The binding site on this bacterial methionine synthase posed a problem of mixed chemistry. Serines, threonines and exposed loop backbone lay among nonpolar and charged side chains, so a binder had to cover hydrophobic surface while still satisfying polar groups. The starting point was a helical minibinder of 79 residues. All structures and binding outcomes here were predicted in silico, and none was measured.

Target sequence: MKKSTSFLATAIGSLPHKNPVDAVNLIFETLPDIPVLPQLAKKNQNEDMSSQLNEMIPGVVFDETDKRWYMDQETETFCEELEEFMLDYESIVSDGDMETLEKYAISEERCSSMPLFLDKIKQNKPPFVKGQVIGPFTFATSLVDRDKKCAFYDETLREILVKALTLKALWLLKKFKEASPESQPIIFMDEPTISQYGTSAFITVKKEDVISCFAEIASVLKQHGAIVGVHCCGNSDWSIITESGADILNFDGFYFAESLGLYSSELKKFLENGGKIAWGIIPTLDVDALMAATCESSIKKYEEAISYLVNKGIDKKLIFESTLITPTCGAGSLSVEQAEKAMRLTGELAKALYDNNYSCYR

Starting binder, the initial lead: GDEEIEEEFQEAKKELEEKFEILEEMIKEGDPKKFKFLRELSEEMDEFFKEYGDNYDDEEFLELLSDYQDLFLEVNILI

Predicted structure:
Amino acid sequence: MKKSTSFLATAIGSLPHKNPVDAVNLIFETLPDIPVLPQLAKKNQNEDMSSQLNEMIPGVVFDETDKRWYMDQETETFCEELEEFMLDYESIVSDGDMETLEKYAISEERCSSMPLFLDKIKQNKPPFVKGQVIGPFTFATSLVDRDKKCAFYDETLREILVKALTLKALWLLKKFKEASPESQPIIFMDEPTISQYGTSAFITVKKEDVISCFAEIASVLKQHGAIVGVHCCGNSDWSIITESGADILNFDGFYFAESLGLYSSELKKFLENGGKIAWGIIPTLDVDALMAATCESSIKKYEEAISYLVNKGIDKKLIFESTLITPTCGAGSLSVEQAEKAMRLTGELAKALYDNNYSCYR
Amino acid sequence: GDEEIEEEFQEAKKELEEKFEILEEMIKEGDPKKFKFLRELSEEMDEFFKEYGDNYDDEEFLELLSDYQDLFLEVNILI
């Protein structure tokens, strides 16, 4: 039997806490049905969305002078590293070698909340459990090669990064399944940089290449039982996400719901095929709006946001059945107090919307 | 001429780099206007690239783009 995600709440992943106990307790208090593995970059900068995923990747090196990662195909050991990596990838993905997958674990240094999170899902057995990785377009455009070109433009480097992210995401699935086999895993690709697709800086990027990167990761994860999402909190060509094989589109519905309505034909098809929209309603990137927000005002914001699809002829029942609720973006830039309001309000909004829509139809 | 274009390029580049410094300070201070500032800076980067983008392989150009992308991610890294 498929479990419904309708009007369940989750979050993107980042929180400002320095204590994993406080972060994990907040998540399970406020988001009990889809708890999210937190990223605590204020505790350790290596928990940020990029650094968290950069271990055990052929050619990824840290420049101690400039304090940044880059990719170097010309090291003496690169070819051996790449050959071993590709053999490991094939063994894991094609042959199911879950023992070798442990080589590609996210270290405890980069994910300090993992032990507590796994204990909580084991105890609580939530219907879903969410993790995330940096998305391949954001990751491959954030790393440059020796010639200062984005790794995305080098087919070999792009392939390495896509496959590395696949292995990291598979490792998350393995850990979640081991801790709570009854919980359906959800993995997001966090893609802020797709909002920059089509600008002059990326004019030579082909849409098909971006979609292909997402599709390669999504197909492997879905074959292993995950629901796959893509998050972007900037205004974007949403067809990139709807064509990627993703099951969930997550976006900033506080500021960009009208823009989403321009994609109503593609979204109708997406929803009719079982796709879902995670509506970002609680404005984590706008502190004044966040602190002024109430459950009542947030209900009105959701209703306004979906009106742009309803007015384009998309059936309201279909929208409700496909709705998840999130903040607009991560909460890691907020104070602890502000982040706690954002998480509580997200959970309260989801519950209120559920109650409101069922009581209206009874 | 070529000398005038080079002077315009260096002036435009300097203006962007000054805005990178402003954004870096906004990030350190936790200024909530950093997201709007980044959006405006992204538009200026787009215009800069349109005007001078025949130099896509130029190391100076690629460094500027890389610095911009680092700031873009830093603003968004706590997503």
């Amino acid at each position: 039997m498929k479990k419904s995600t309708s009007f369940l709440a989750t979050a993107i992943g980042s929180l400002p806490h320095k204590n994993p106990v406080d972060a994990v307790n907040l998540i399970f208090e406020t988001l009990p049905d889809i708890p999210v593995l937190p990223q605590l970059a204020k505790k350790n900068q290596n928990e940020d969305m990029s650094s968290q995923l950069n271990e055990m990747i052929p050619g990824v090196v840290f420049d101690e002078t400039d304090k940044r990662w880059y990719m170097d195909q010309e090291t003496e050991t690169f070819c051996e590293e790449l050959e071993e990596f590709m053999l490991d990838y094939e063994s894991i993905v094609s042959d199911g070698d879950m023992e070798t997958l442990e080589k590609y674990a996210i270290s405890e240094e980069r994910c300090s909340s993992m032990p507590l999170f796994l204990d909580k899902i084991k105890q609580n057995k939530p219907p879903f459990v969410k993790g995330q990785v940096i998305g391949p377009f954001t990751f491959a455009t954030s790393l440059v090669d020796r010639d200062k070109k984005c790794a995305f433009y080098d087919e070999t480097l792009r392939e390495i990064l896509v496959k590395a992210l696949t292995l990291k995401a598979l490792w998350l699935l393995k850990k979640f399944k081991e801790a709570s086999p009854e919980s359906q895993p959800i993995i997001f690709m966090d893609e802020p940089t797709i909002s920059q697709y089509g600008t002059s800086a990326f004019i030579t990027v082909k849409k098909e290449d971006v979609i292909s990167c997402f599709a390669e990761i999504a197909s492997v994860l879905k074959q292993h039982g995950a629901i796959v999402g893509v998050h972007c909190c900037g205004n974007s060509d949403w067809s990139i996400i709807t064509e990627s094989g993703a099951d969930i589109l997550n976006f900033d519905g506080f500021y960009f719901a009208e823009s989403l309505g321009l994609y109503s034909s593609e979204l109708k098809k997406f929803l009719e095929n079982g796709g879902k929209i995670a509506w970002g309603i609680i404005p984590t990137l706008d502190v004044d709006a966040l602190m002024a927000a109430t459950c009542e005002s947030s209900i009105k914001k959701y209703e306004e946001a979906i009106s742009y699809l309803v007015n384009k002829g998309i059936d309201k029942k279909l929208i409700f059945e496909s709705t998840l609720i999130t903040p607009t973006c991560g909460a890691g830039s907020l104070s602890v107090e502000q982040a706690e309001k954002a998480m509580r309000l997200t959970g309260e909004l989801a519950k209120a919307l559920y109650d409101n829509n069922y009581s209206c139809y009874r | 001429g070529d000398e005038e274009i080079e002077e315009e390029f260096q002036e435009a580049k300097k203006e962007l780099e000054e805005k990178f410094e402003i954004l870096e300070e906004m990030i350190k201070e936790g200024d909530p206007k950093k997201f709007k500032f980044l959006r405006e800076l992204s538009e200026e980067m787009d215009e800069f690239f349109k005007e001078y983008g025949d130099n896509y392989d130029d190391e100076e150009f690629l460094e500027l783009l890389s610095d911009y992308q680092d700031l873009f991610l830093e603003v968004n890294i706590l997503i």

The first mutant combined K34Q and F49Q in helix 2. Binder K34 had grazed target S333, and F49 had rested on target S200 and A201. With these swapped in, the binder was predicted to bind about as well as the current lead, which was retained. Q34 made no steady contact, while Q49 hydrogen-bonded to target S200, including its backbone, perhaps compensating for the lost ring.

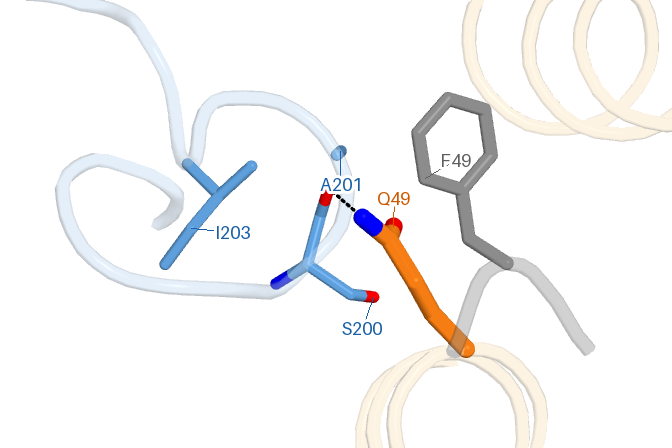
Binder F49Q beside target S200, A201 and I203, with the old side chain gray, the new one orange and target residues blue. These views use one predicted model apiece and draw its polar contacts as dashes; the discussion ignores those that don't recur across predictions.

The next mutant carried D57S, L65I, S66N and F72L. Binder D57 had no steady partner, L65 skimmed target A201, S66 hydrogen-bonded to target R68, and F72 lay against target P192, T193 and Q196. The set was predicted to lower affinity sharply and was discarded. No reliable bound structure emerged. Leucine may have covered less surface than the F72 ring, but the mutations could not be separated.

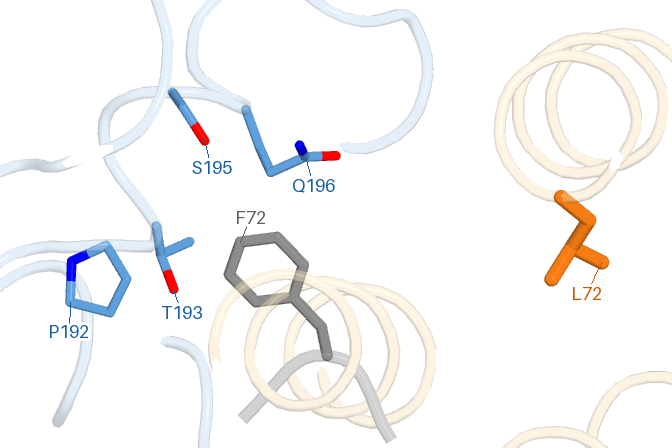
Binder F72L, overlaid on the lead's pose, with target P192, T193, S195 and Q196.

S66Y, N76A and I77H altered binder residues that had contacted target R68, P192 and D48, respectively. This mutant showed essentially unchanged predicted binding, and the lead stayed. Y66 gave up the hydrogen bond and only brushed target K148, A76 still met target P192, and H77 leaned on target M49 and S50. The S66 hydrogen bond therefore seemed dispensable.

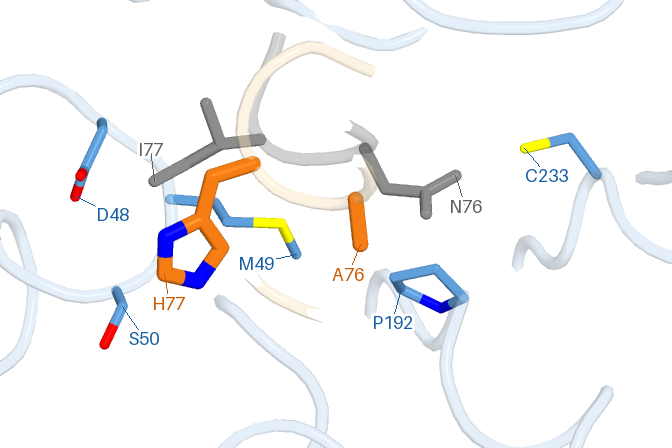
Binder I77H and N76A with target D48, M49, S50, P192 and C233.

E63K, F72L, N76K and I79K were tested together. Binder E63 had grazed target K148, while F72 and N76 both touched target P192. The terminal I79 sat among target I12, P192, C233 and C329, its backbone bonded to target S14. Modelled binding was far worse than the current lead's, and the mutant was dropped without a dependable pose. Placing lysines against nonpolar surface was plausibly costly, as was losing the F72 ring.

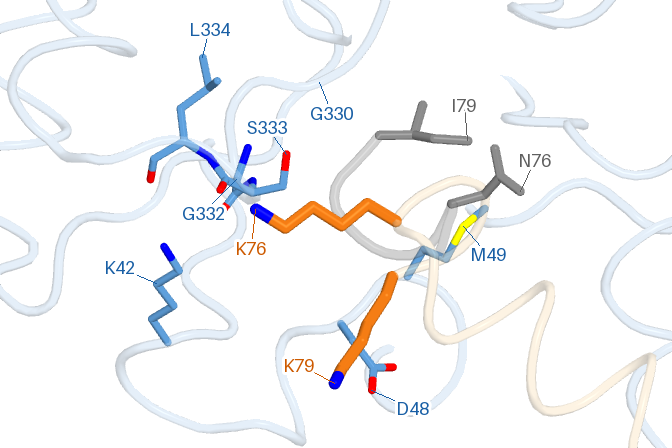
Binder I79K and N76K, overlaid on the lead's pose, with target K42, D48, M49, G330, G332, S333 and L334.

Another mutant joined L62W, D67Q, Q69Y and L78H. Binder L62 had skimmed target D147 and K148, D67 formed a salt bridge with target R68, and Q69 touched target F202. L78 lay on target G332 and S333, with backbone bonds to target S14 and G332. These swaps gave a much weaker predicted binder, which was set aside. Its placement was uncertain, so crowding by the new rings and loss of the salt bridge remained conjectures.

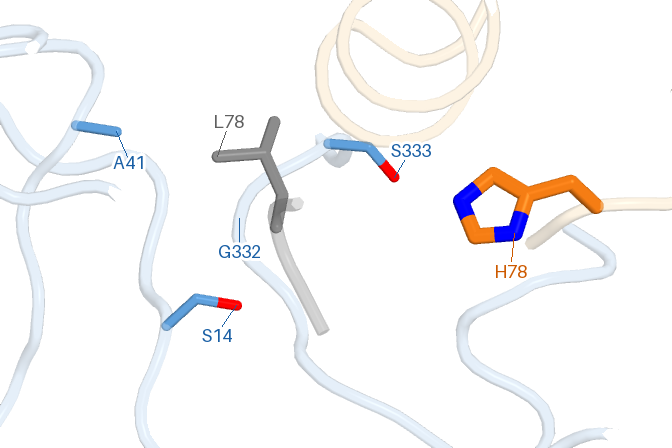
Binder L78H, overlaid on the lead's pose, with target S14, A41, G332 and S333.

E59D and L65A shortened two helix 3 residues, the former without a steady partner and the latter just reaching target A201. The pair was predicted to preserve affinity, leaving the lead in place. Neither new residue held a contact, suggesting that the originals had contributed little.

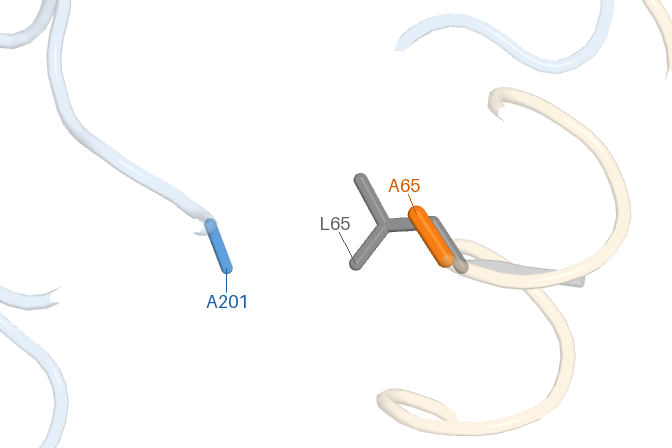
Binder L65A near target A201.

F49L, D67E, Y68N and I77Y came next. Binder F49 had covered target S200 and A201, D67 paired with target R68, Y68 hydrogen-bonded to target Q196, and I77 touched target D48. The mutant showed poorer predicted binding and was not kept. Its pose was too uncertain to assign new contacts, although removing two aromatic rings could have thinned the packing.

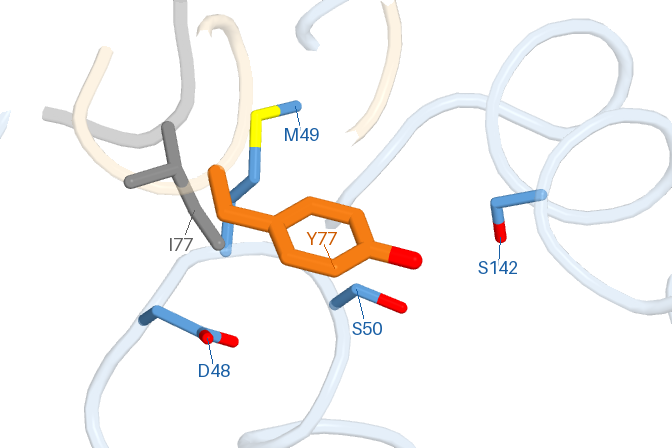
Binder I77Y with target D48, M49, S50 and S142.

L62D and I79A replaced the leucine bordering target D147 and K148 and the terminal isoleucine lodged by target I12, P192, C233 and C329. Computed binding was better, and this mutant became the current lead. D62 had no steady partner, A79 kept only the backbone bond to target S14, and binder F49 slipped off target A201. These losses did not explain the gain, though a smaller terminus may have been easier to seat.

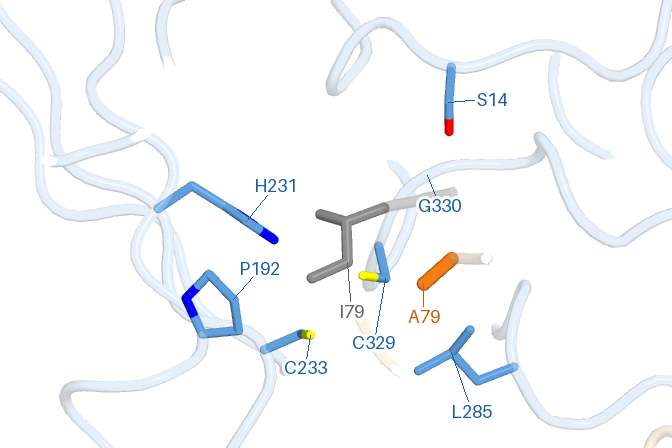
Binder I79A with target S14, P192, H231, C233, L285, C329 and G330.

P32M and I77K were then introduced. In the current lead, P32 touched target V287, and I77 rested on target D48, M49 and S50. The swaps produced a stronger predicted binder, and both were carried forward. M32 reached target L285, V287 and S333, while K77 formed a salt bridge with target D48 and a backbone bond with target M49. The backbone bond to target S14 passed from binder A79 to L78. Wider nonpolar coverage and charge pairing were both plausible contributors.

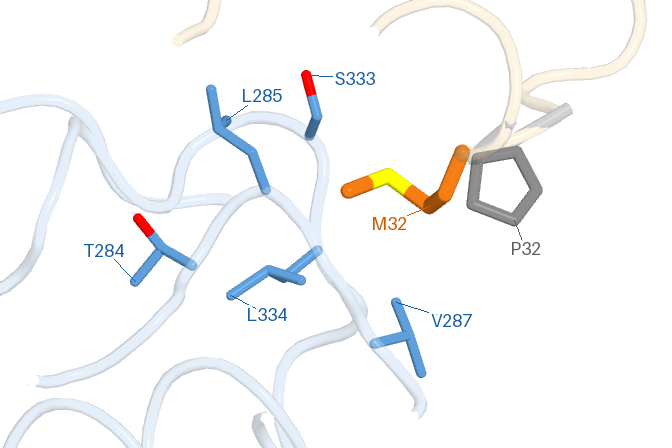
Binder P32M with target T284, L285, V287, S333 and L334.

K34R, E40N and F49Y all fell in helix 2, where K34 grazed target S333, E40 had no steady partner, and F49 touched target S200. The mutant was predicted to be affinity-neutral and was not adopted. R34 hydrogen-bonded to target S333, N40 remained free, and Y49 covered target S200 and A201. The added hydrogen bond may have done little more than replace one to water.

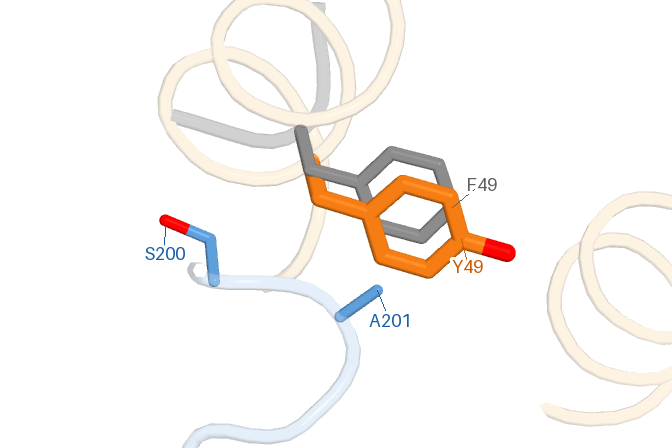
Binder F49Y with target S200 and A201.

M32L and Y68F changed the methionine spanning target L285, V287 and S333 and the tyrosine that both leaned on and hydrogen-bonded to target Q196. This mutant showed far poorer predicted binding, yielded no trustworthy pose, and was rejected. Branched leucine may have fitted less well than flexible methionine, or the tyrosine hydroxyl may have mattered in this particular background.

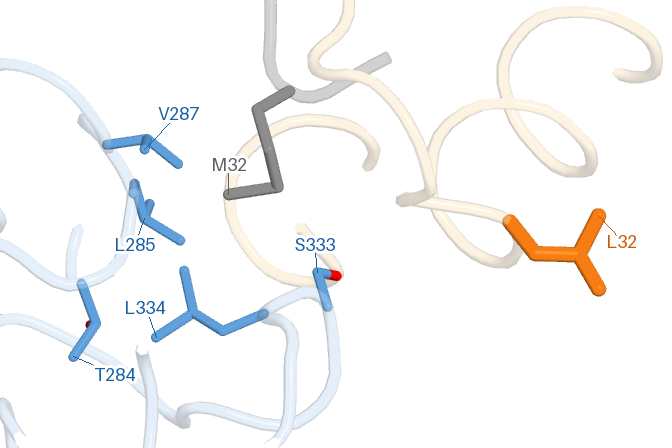
Binder M32L, overlaid on the lead's pose, with target T284, L285, V287, S333 and L334.

M32Q, D46T and K77R were combined next. Binder M32 had the same contacts as before, D46 touched target T199 and hydrogen-bonded to target S200, and K77 paired with target D48. Binding was expected to be worse than that of the current lead, which was kept. Q32 bonded to the backbone of target S333 but left target L285, and T46 lost its hydrogen bonds. R77 kept the salt bridge but not the backbone bond to target M49. Any of these losses could have contributed.

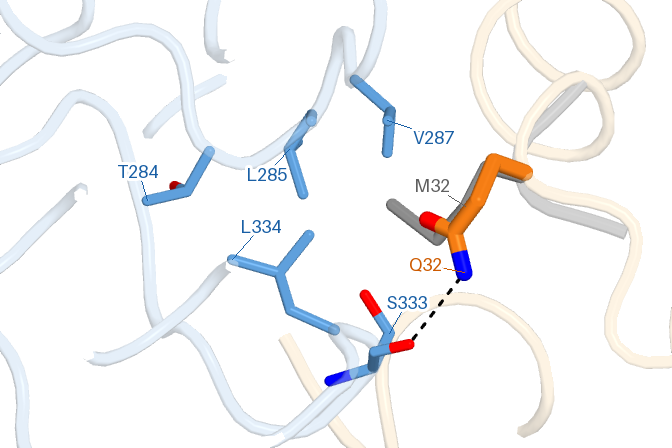
Binder M32Q with target T284, L285, V287, S333 and L334.

A further mutant carried M45L, F49Y, L65Q and L73F. Binder M45 had no steady partner, while F49, L65 and L73 rested on target S200, A201 and S142, respectively. With these swaps, predicted binding strengthened and the mutant became the lead. F73 spread over target T138, T141 and S142, and Q65 added a hydrogen bond to target S200. Y49 met target S200 and I203, L45 grazed target S200, and binder Y68 lost its hold on target Q196. Since F49Y had appeared in a neutral mutant, the larger F73 and polar Q65 were likelier sources of the gain.

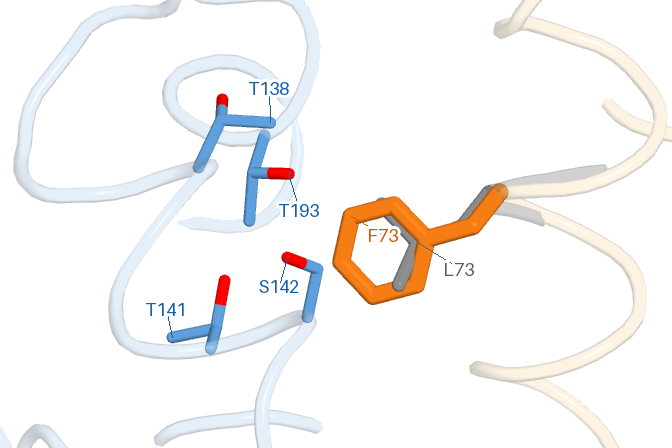
Binder L73F with target T138, T141, S142 and T193.

Y68F, Q69V and L78N followed. Binder Y68 now only brushed target Q196, while Q69 hydrogen-bonded to that residue and touched target F202. L78 lay on target A41, with backbone bonds to target S14, G332 and S333. The set was predicted to enhance affinity and formed the new lead. F68 settled on target Q196, V69 stayed on target F202, and N78 kept only the bond to target S333. Binder S42 now hydrogen-bonded to target Q196, perhaps letting positions 68 and 69 turn nonpolar cheaply. Y68F was thus not harmful in every context.

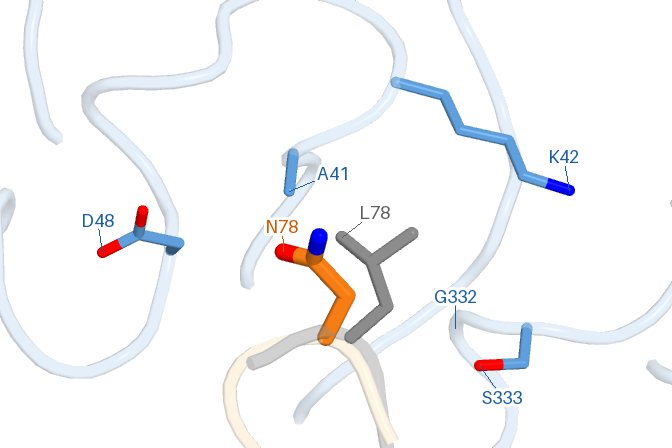
Binder L78N with target A41, K42, D48, G332 and S333.

K34R, N55D and F72H were also examined. Binder K34 skimmed target S333, N55 had no steady partner, and F72 covered target P192, T193 and Q196. The mutant showed weaker predicted binding and was not retained. R34 bonded to target S333, and D55 remained free. H72 hydrogen-bonded to target Q196 but left target P192 and T193, while binder R39 and F68 lost packing on target F256 and Q196, respectively. With K34R tolerated earlier, the smaller, more polar ring at 72 was the likeliest cause.

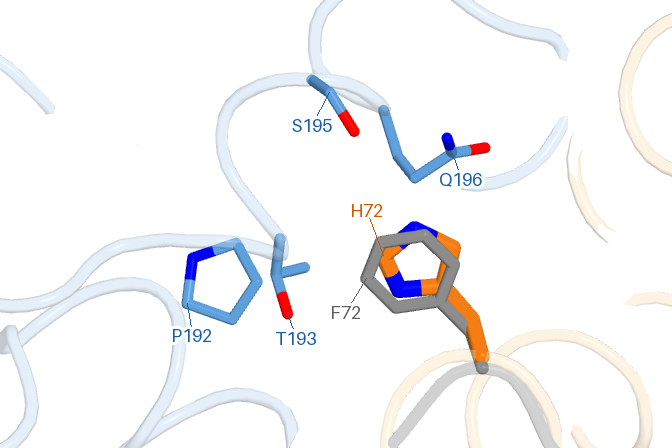
Binder F72H with target P192, T193, S195 and Q196.

The best design carried P32M, M45L, F49Y, L62D, L65Q, Y68F, Q69V, L73F, I77K, L78N and I79A. It was predicted to bind far better than the starting binder, with a confidently modelled interface.

Final binder: GDEEIEEEFQEAKKELEEKFEILEEMIKEGDMKKFKFLRELSEELDEFYKEYGDNYDDEEFDELQSDFVDLFFEVNKNA

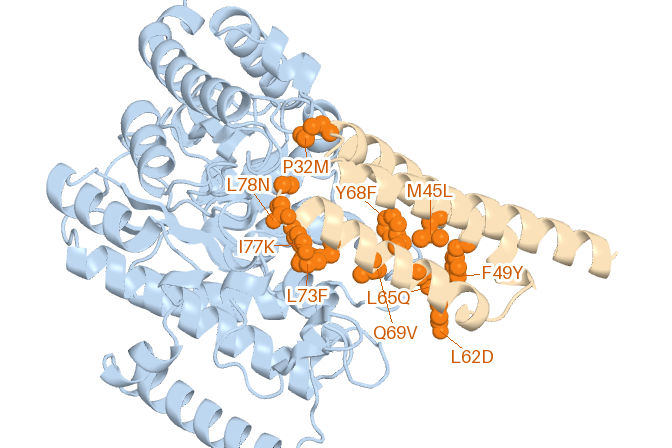
The final complex, with the target pale blue, the binder pale orange and side chains that differ from the start shown as orange spheres.

Overall, the predictions favored a nonpolar face on binder helix 3, with F72 over target P192, T193 and Q196, F73 against target S50, T138 and S142, F68 on target Q196, and V69 on target F202. On helix 2, they favored flexible M32 beside F35 at target L285 and S333. Polar contacts framed this core: binder K77 and D70 paired with target D48 and R68, S42 bonded to target Q196, and D46 and Q65 bonded to the backbone of target S200. The binder's tail attached through its backbone to target S14 and S333 and did not need bulky side chains, while position 49 accepted an aromatic or glutamine.

The predictions argued most consistently against replacing binder F72. They also disfavored mutants with leucine or glutamine at 32, threonine at 46, or lysines at 76 and 79. Because every mutant carried several mutations, these preferences remained inferences.